User: The target is a DUF1905 domain-containing protein from Chloroflexota, possibly just one domain of it. What chemical problem does this site pose for a nanobody?

Target: MSTTVEKTFVATVQIEGSFIFVALPFSPRQIWGARPRYRVAGTINGIPVSGTLGALQQDYFLRLSKAWLRDSGIEPGTHVTVQLTVISSDT

Starting nanobody: QVQLVESGGGVVQPGRSLRLSCAASGSGYEILVMGWYRQAPGKQRELVASIIVGSGSTNYADSVKGRFTISRDNSKNTMYLQMNSLKPEDTAVYYCYAFAIDRANFDNDDAEIYWGQGTQVTVSS

Computed backbone of the complex, before any changes:
């Protein structure tokens, strides 16, 4: 397993229909290099999260579950601190 | 599965210190985040501190900042919570957790939280 750069940023938890997510305000390629996918792990307001970044056009986002949001106590639309790094990949 | 073994709880006077330990074991899993929650009687479980295993970055609840320090032993999957300047308000059951993903399921993003049994910390005047 290898250690990669951690990126810390402020985002909002957004809800659009059934999708709950935070958007990345940067290009993952610029931080972690070109990859076929970006599997990430870290925290939102200290609460653990992981997932594979989704892409829509030129934007990337981390999807969150309803259960995660409910258990987090975070009010959607407010600012949160996100800390993410890419986890173990040699692909 | 990830197995968690906690230790270090006890009864102390206000202003004193305790150090909690949490040893994680198991194979076939990657631990992504570790940390501590606590639950006082009649209250909801609350996050105390977390550490991102890969980067070492930490987070703390506002109520413990400056008093508690989370750390991890580089050579082991062992996590510590140093609790200084303890107050009666810190009285709770403290639960170690590990947020981990099965290495065979990295593509499915099926990370889960595993909990320790809890250890009682009592700060009494």
């Amino acid at each position: 397993m290898s250690t990669t750069v951690e990126k810390t940023f402020v985002a909002t938890v957004q809800i659009e229909g059934s999708f709950i997510f935070v958007a990345l305000p940067f290009s993952p390629r610029q931080i972690w290099g070109a990859r076929p996918r970006y599997r990430v792990a870290g925290t939102i307001n200290g609460i653990p999260v992981s997932g594979t970044l989704g892409a829509l056009q030129q934007d990337y986002f981390l999807r969150l579950s309803k259960a995660w949001l409910r258990d987090s106590g975070i009010e959607p639309g407010t600012h949160v601190t996100v800390q993410l790094t890419v986890i173990s990949s040699d692909t | 599965q990830v197995q968690l073994v906690e230790s270090g709880g006890g009864v102390v006077q206000p202003g004193r210190s305790l150090r909690l330990s949490c040893a994680a074991s198991g194979s076939g899993y990657e631990i992504l985040v570790m940390g501590w929650y606590r639950q006082a009687p009649g209250k909801q479980r609350e996050l105390v501190a977390s550490i991102i295993v890969g980067s070492g970055s930490t987070n703390y609840a506002d109520s413990v900042k400056g008093r508690f320090t989370i750390s991890r032993d580089n050579s082991k999957n062992t996590m510590y919570l140093q609790m200084n300047s303890l107050k009666p308000e810190d009285t709770a059951v403290y639960y170690c957790y590990a947020f981990a993903i099965d290495r065979a399921n990295f593509d499915n993003d099926d990370a889960e939280i595993y909990w320790g049994q809890g250890t009682q910390v009592t700060v009494s005047s």

Expert: The binder has to cover small residues and exposed backbone while accommodating charges of both signs. Target G42, G46, P48 and I87 offer surfaces to pack against, E6 is acidic, and R37 and R39 are basic. All structures and outcomes here come from computation, not experiment.

Numbering is sequential along each chain, without an antibody scheme. Mutations are always in the binder, and each variant is compared with the reference, the best design so far.

User: S55→I + S57→A: good idea or bad idea for binding?

Expert: Bad idea; predicted binding drops. Both CDR2 serines hydrogen-bond to target E6, whereas their replacements only pack against it, probably leaving the carboxylate short of partners. In CDR3, the accompanying mutation cannot be ignored as a possible cause either: this variant also carries D109→N, which gives up a salt bridge to target R39.

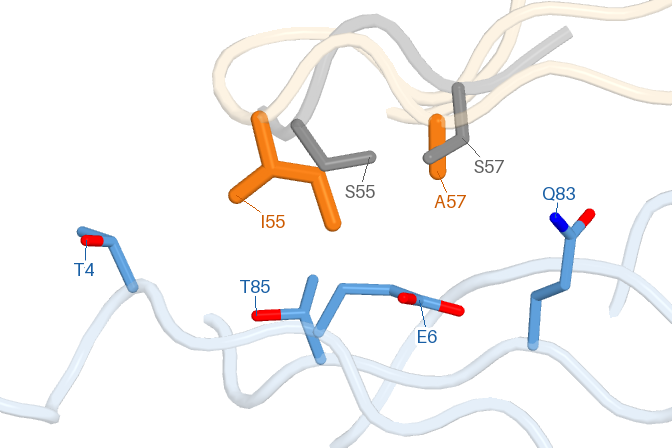
S55→I and S57→A near target T4, E6 and T85, with old side chains gray, new ones orange and target residues blue. Only one of the repeated predictions is pictured each time, with dashes for its possible hydrogen bonds; the text counts only contacts that most of the models share.

User: Suppose G54→A + F99→Y + I113→M were present. Would this be a poorer binder?

Expert: No, a better one is predicted, and it becomes the reference. In CDR3, Y99 keeps phenylalanine's packing on target P48, V49 and S50 and adds hydrogen bonds to that serine's backbone and side chain. Binder M113 settles onto target P48, which isoleucine only grazed, while A54 makes little contact. Either CDR3 change could contribute.

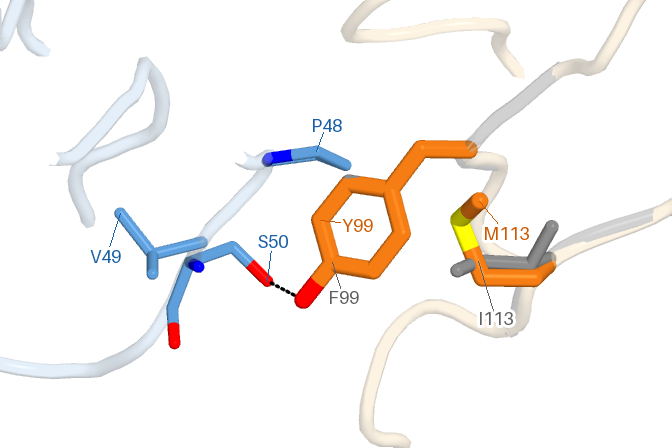
F99→Y and I113→M beside target P48, V49 and S50.

User: Does V33→I + N59→L give better affinity than the reference?

Expert: No, poorer predicted affinity. In CDR1, I33 covers target G42 and P48 just as valine does. Leucine at binder position 59 cannot reproduce asparagine's hydrogen bonds to target T43 and Q83, and neighbouring CDR2 contacts fade too, a plausible cause.

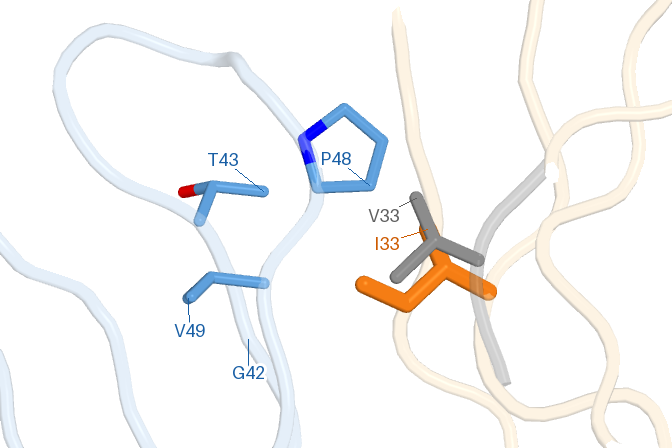
V33→I beside target G42, T43 and P48.

User: Does I52→L + Y97→V + A111→T reduce affinity?

Expert: Yes, predicted affinity falls sharply, and no reliable complex emerges. In the reference, binder I52 rests on target G42, T43 and Q83, Y97 rests on target P48, and A111 is peripheral. Altered branching at 52 or the missing ring at 97 might spoil the fit.

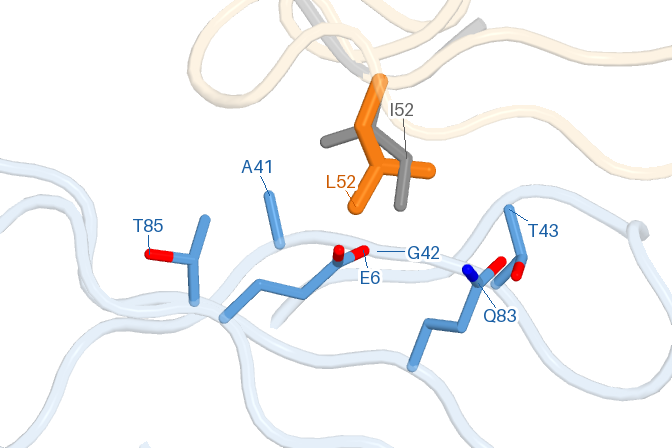
I52→L among target G42, T43 and Q83.

User: Does the E30→I + L32→F + D109→N variant outperform the reference?

Expert: No, they are predicted to perform alike, so the reference stays. In CDR1, F32 covers target A41 and I87 as leucine does, suggesting room for either hydrophobe. Binder I30 reaches target S89 and N109 makes a backbone hydrogen bond with target R39, without net benefit.

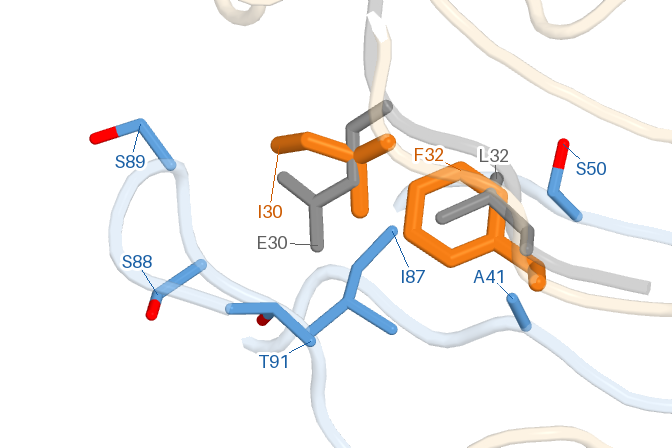
L32→F and E30→I near target A41, I87 and S89.

User: What is the expected effect of L32→A + S55→D?

Expert: Binding is expected to diminish greatly. Alanine is too short to cover target A41 and I87 as leucine does. Aspartate replaces a hydrogen bond to target E6 with a nearby like charge, and binder S57 loses its bond there too. Both lost packing and repulsion are plausible causes.

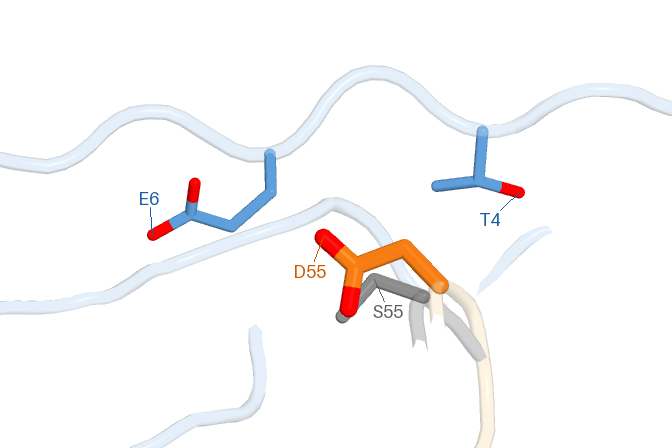
S55→D near target T4 and E6.

User: Good or bad for binding: S57→R + N59→E + F106→W?

Expert: Bad; modelled binding weakens and the nanobody shifts position. Binder F106 lay against target R39 and I87 through S89, but tryptophan finds no lasting contact. Binder R57 pairs with target E16 instead of E6, and E59 loses asparagine's hydrogen bonds. The new salt bridge apparently cannot compensate.

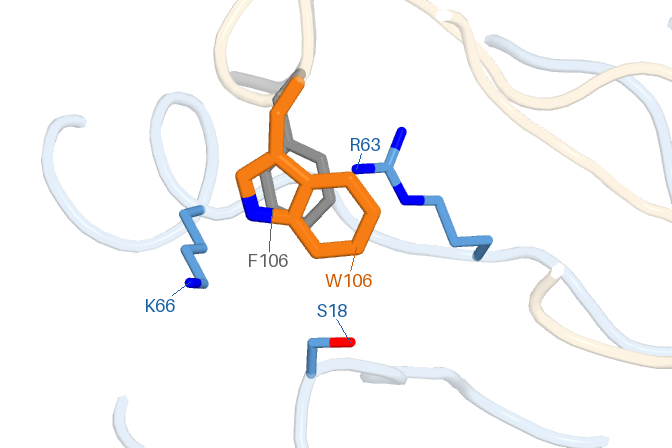
F106→W with target S18, R63 and K66, the old binder laid onto the new pose.

User: With V33→A + S50→G + Y99→L, would the binder be poorer?

Expert: Yes, a poorer one is predicted. Binder A33 leaves target G42 and scarcely reaches P48. Binder G50 lacks the hydroxyl that bonded to the backbone of target G46, and L99 loses tyrosine's bonds to target S50. Several supports shrink together, so none takes sole blame.

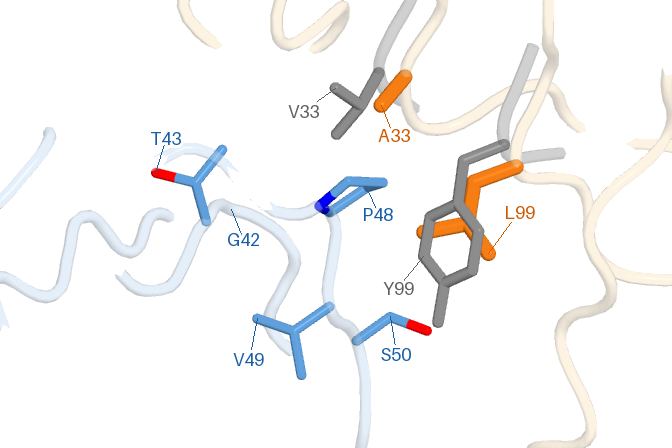
Y99→L and V33→A near target G42, P48 and S50.

User: Does E30→L + D107→N improve on the reference's affinity?

Expert: Yes, predicted affinity is better, making this the reference. In CDR3, N107 hydrogen-bonds to target R37, where aspartate only brushed R39. Binder L30 has no stable contact, though V33 regains target T43. The new bond may help, but its effect is not isolated.

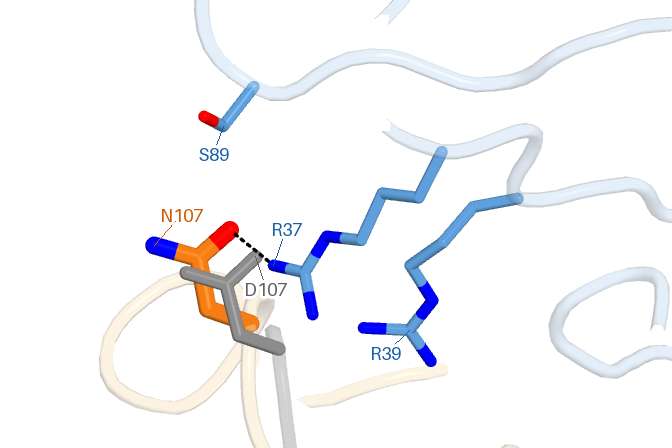
D107→N near target R37 and R39.

User: Is affinity reduced by Y97→K + Y99→F + N107→Q?

Expert: Yes, it is predicted to decrease steeply. Lysine hardly meets target P48, where tyrosine offered a flat ring suited to proline. Binder F99 keeps its packing but loses the hydrogen bonds to target S50, and the longer Q107 loses the bond to target R37.

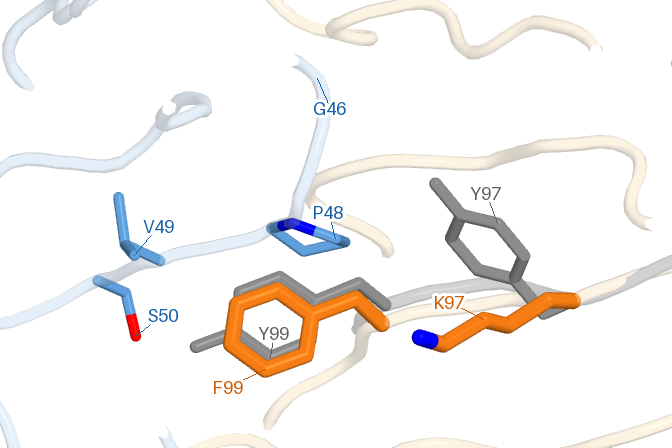
Y99→F and Y97→K beside target P48, V49 and S50.

User: Does I52→P + Y97→R + D110→Y outperform the reference?

Expert: No, it underperforms badly in the prediction, with no credible binding arrangement. Proline may distort CDR2 where it covers target G42 and T43, and arginine puts a charge beside target P48. Binder D110 had only marginal contact with target R39.

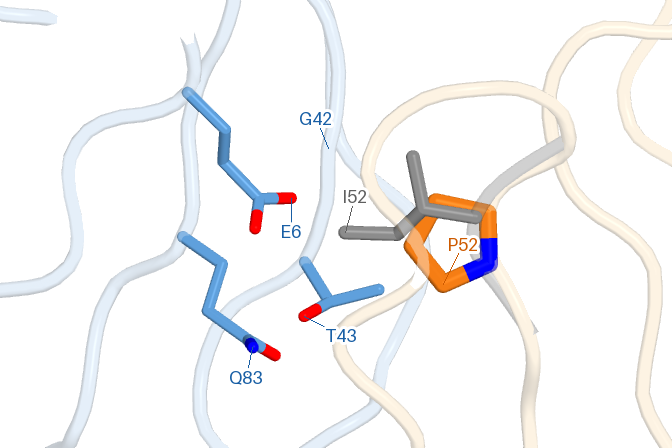
I52→P near target G42, T43 and Q83, the variant laid onto the earlier design's pose.

User: What should I expect from Y99→L + N107→D + M113→I?

Expert: Essentially no change in predicted binding, so the reference stays. Binder L99 touches only target P48, and I113 largely withdraws from it, while D107 forms a salt bridge with target R37. That bridge may offset the losses; in any case, tyrosine at 99 is not indispensable.

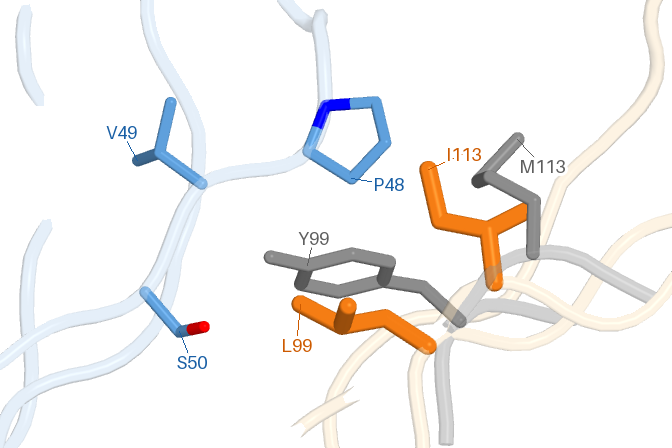
Y99→L and M113→I beside target P48, V49 and S50.

User: Is I52→Y + F106→Y a good idea or a bad one?

Expert: Bad; predicted binding drops heavily, and no placement is trustworthy. A large ring at binder position 52 may crowd target G42 and T43. At 106, the added hydroxyl may fit poorly between target R39 and I87. Neither explanation is tested separately.

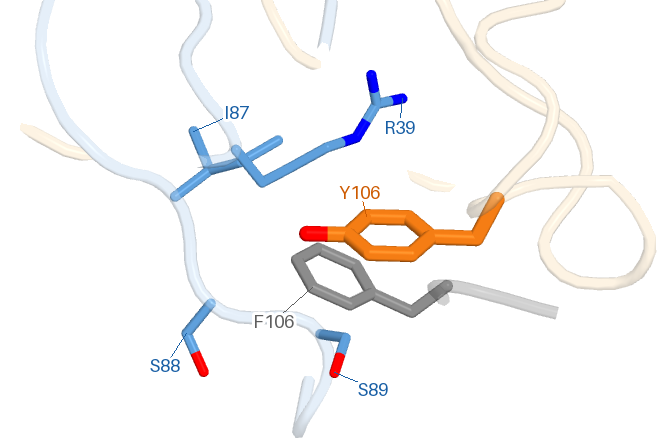
F106→Y near target R39, I87, S88 and S89.

User: Suppose it carried V33→R + I52→Y + Y99→H. A poorer binder?

Expert: Yes, predicted to be much poorer, without a dependable pose. Binder V33 and I52 both cover target G42 and T43, so enlarging both probably overfills that space and could bury a charge. Histidine also changes the ring facing target P48 through S50.

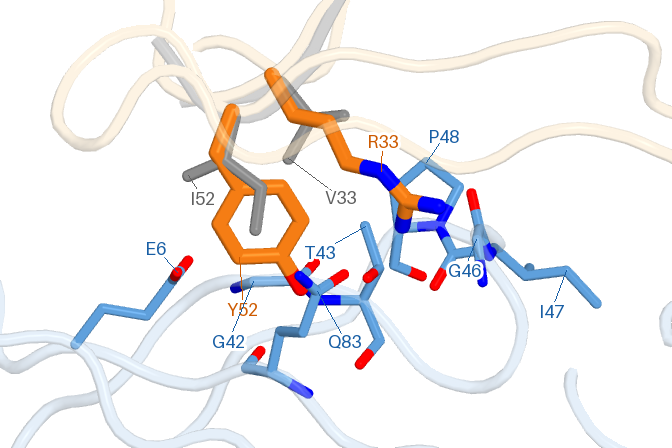
I52→Y and V33→R near target G42, T43 and P48, the variant laid onto the earlier design's pose.

User: Does V33→I + Y99→I + A111→V give better affinity?

Expert: No, far poorer predicted affinity, and the docking is unresolved. Binder positions 33 and 99 flank target P48, and 111 lies near target S50. Branched side chains may crowd this stretch, though I33 kept its packing earlier and the contacts cannot settle the cause.

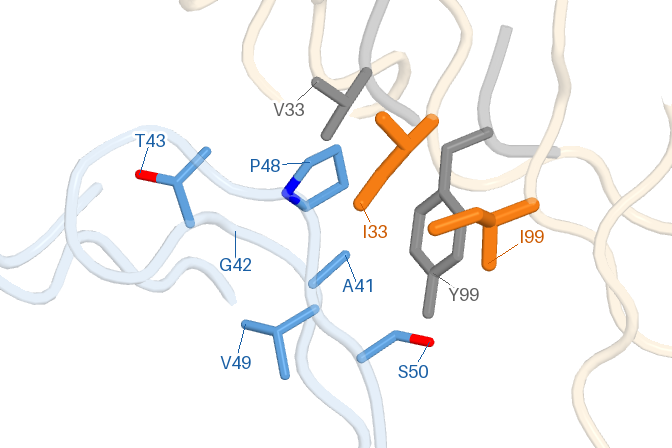
V33→I and Y99→I around target G42, P48 and S50.

User: Would V33→L + F106→Q + A111→D lower affinity?

Expert: Yes, predicted affinity decreases greatly, with no convincing complex. Glutamine removes the ring lying against target R39 and I87, leucine reshapes the contact with target G42 and P48, and aspartate adds charge near target S50. Any could contribute.

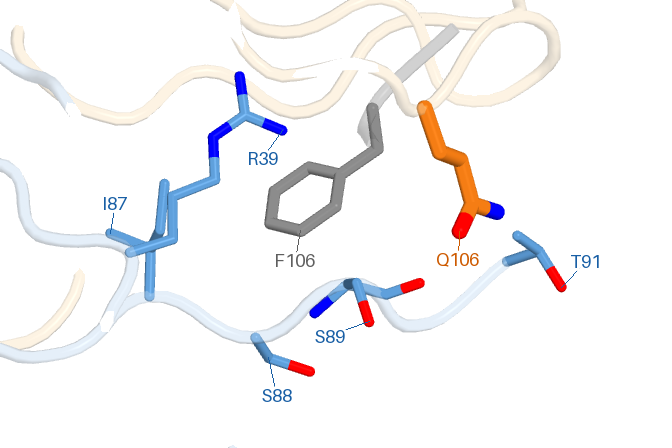
F106→Q near target R39, I87, S88 and S89.

User: Does the S57→G + N107→D + E112→D variant beat the reference?

Expert: Yes, it is predicted to outperform it and becomes the reference. Binder G57 bonds to target E6 through its backbone, T58 gains a backbone bond with target Q83, and S55 now packs on target T85. Glycine's flexibility may let CDR2 sit closer.

Binder D107 forms a salt bridge with target R37, while D112 makes no lasting contact. Since the opposite mutation at 107 also appeared in an improvement, reaching that arginine may matter more than the charge.

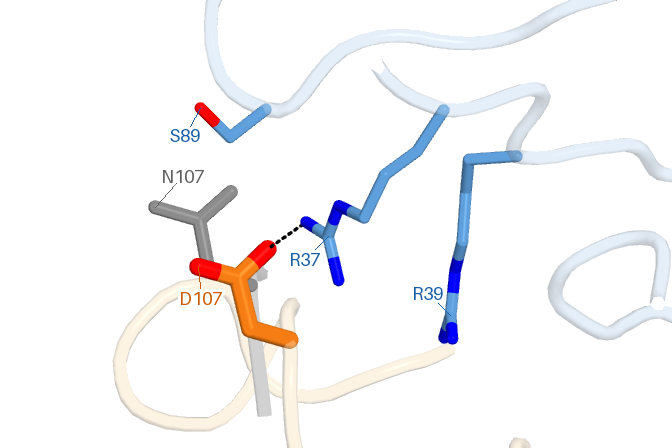
N107→D near target R37 and R39.

User: What effect is expected from S55→R + Y97→F + F106→R?

Expert: Binding is expected to diminish markedly. Despite its complementary charge, binder R55 trades the hydrogen bond to target E6 for one to the backbone of target T4. Binder F97 still packs on target P48. Binder R106 loses all of phenylalanine's contacts, perhaps repelled by target R39, and the salt bridge to target R37 disappears too.

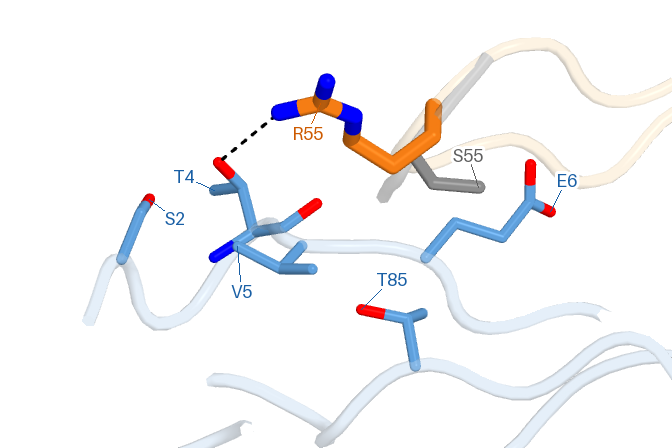
S55→R near target T4, E6 and T85.

User: And S50→I + Y97→K + Y99→G: good or bad?

Expert: Bad; predicted binding falls drastically, and the nanobody cannot be placed reliably. Isoleucine cannot hydrogen-bond to the backbone of target G46, and both rings around target P48 are gone, probably leaving too little to hold that loop.

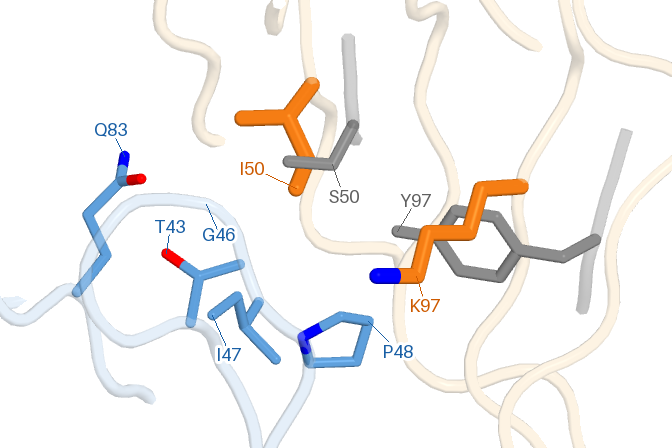
S50→I and Y97→K near target G46, I47 and P48.

User: Which design is best overall, and what does this target want?

Expert: The best carries E30→L + G54→A + S57→G + F99→Y + E112→D + I113→M, with position 107 back at aspartate. It is predicted to bind far better than the start, with a confidently modelled interface.

Final nanobody: QVQLVESGGGVVQPGRSLRLSCAASGSGYLILVMGWYRQAPGKQRELVASIIVASGGTNYADSVKGRFTISRDNSKNTMYLQMNSLKPEDTAVYYCYAYAIDRANFDNDDADMYWGQGTQVTVSS

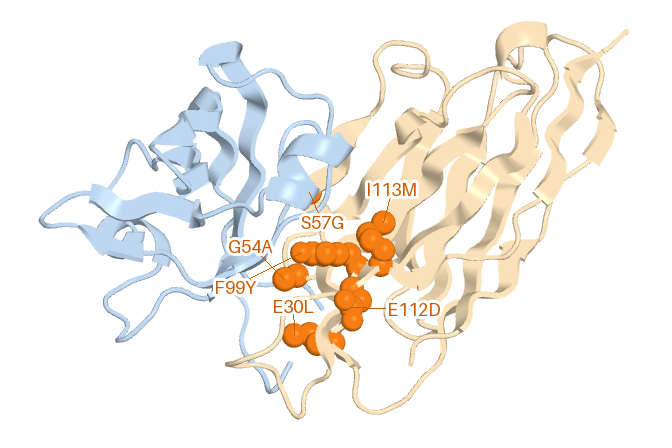
The final complex, with the target pale blue, the binder pale orange and side chains that differ from the start as orange spheres.

Expert: With the caveat that mutations always come in groups, the predictions favor compact hydrophobes, binder V33 and I52, over target G42, and leucine or phenylalanine at 32 against target A41 and I87. They favor surrounding target P48 with binder Y97, Y99 and M113, with 99 the more negotiable tyrosine, and keeping binder F106 against target R39 and I87.

For polar contacts, they favor small partners: binder S50 for the backbone of target G46, S55 and the G57 backbone for target E6, and aspartate or asparagine at 107 for target R37. Binder N59 is also worth keeping.

Avoid reshaping binder positions 33 and 52, replacing F106, shrinking 32, putting a positive charge at 97, or bringing an acid close to target E6.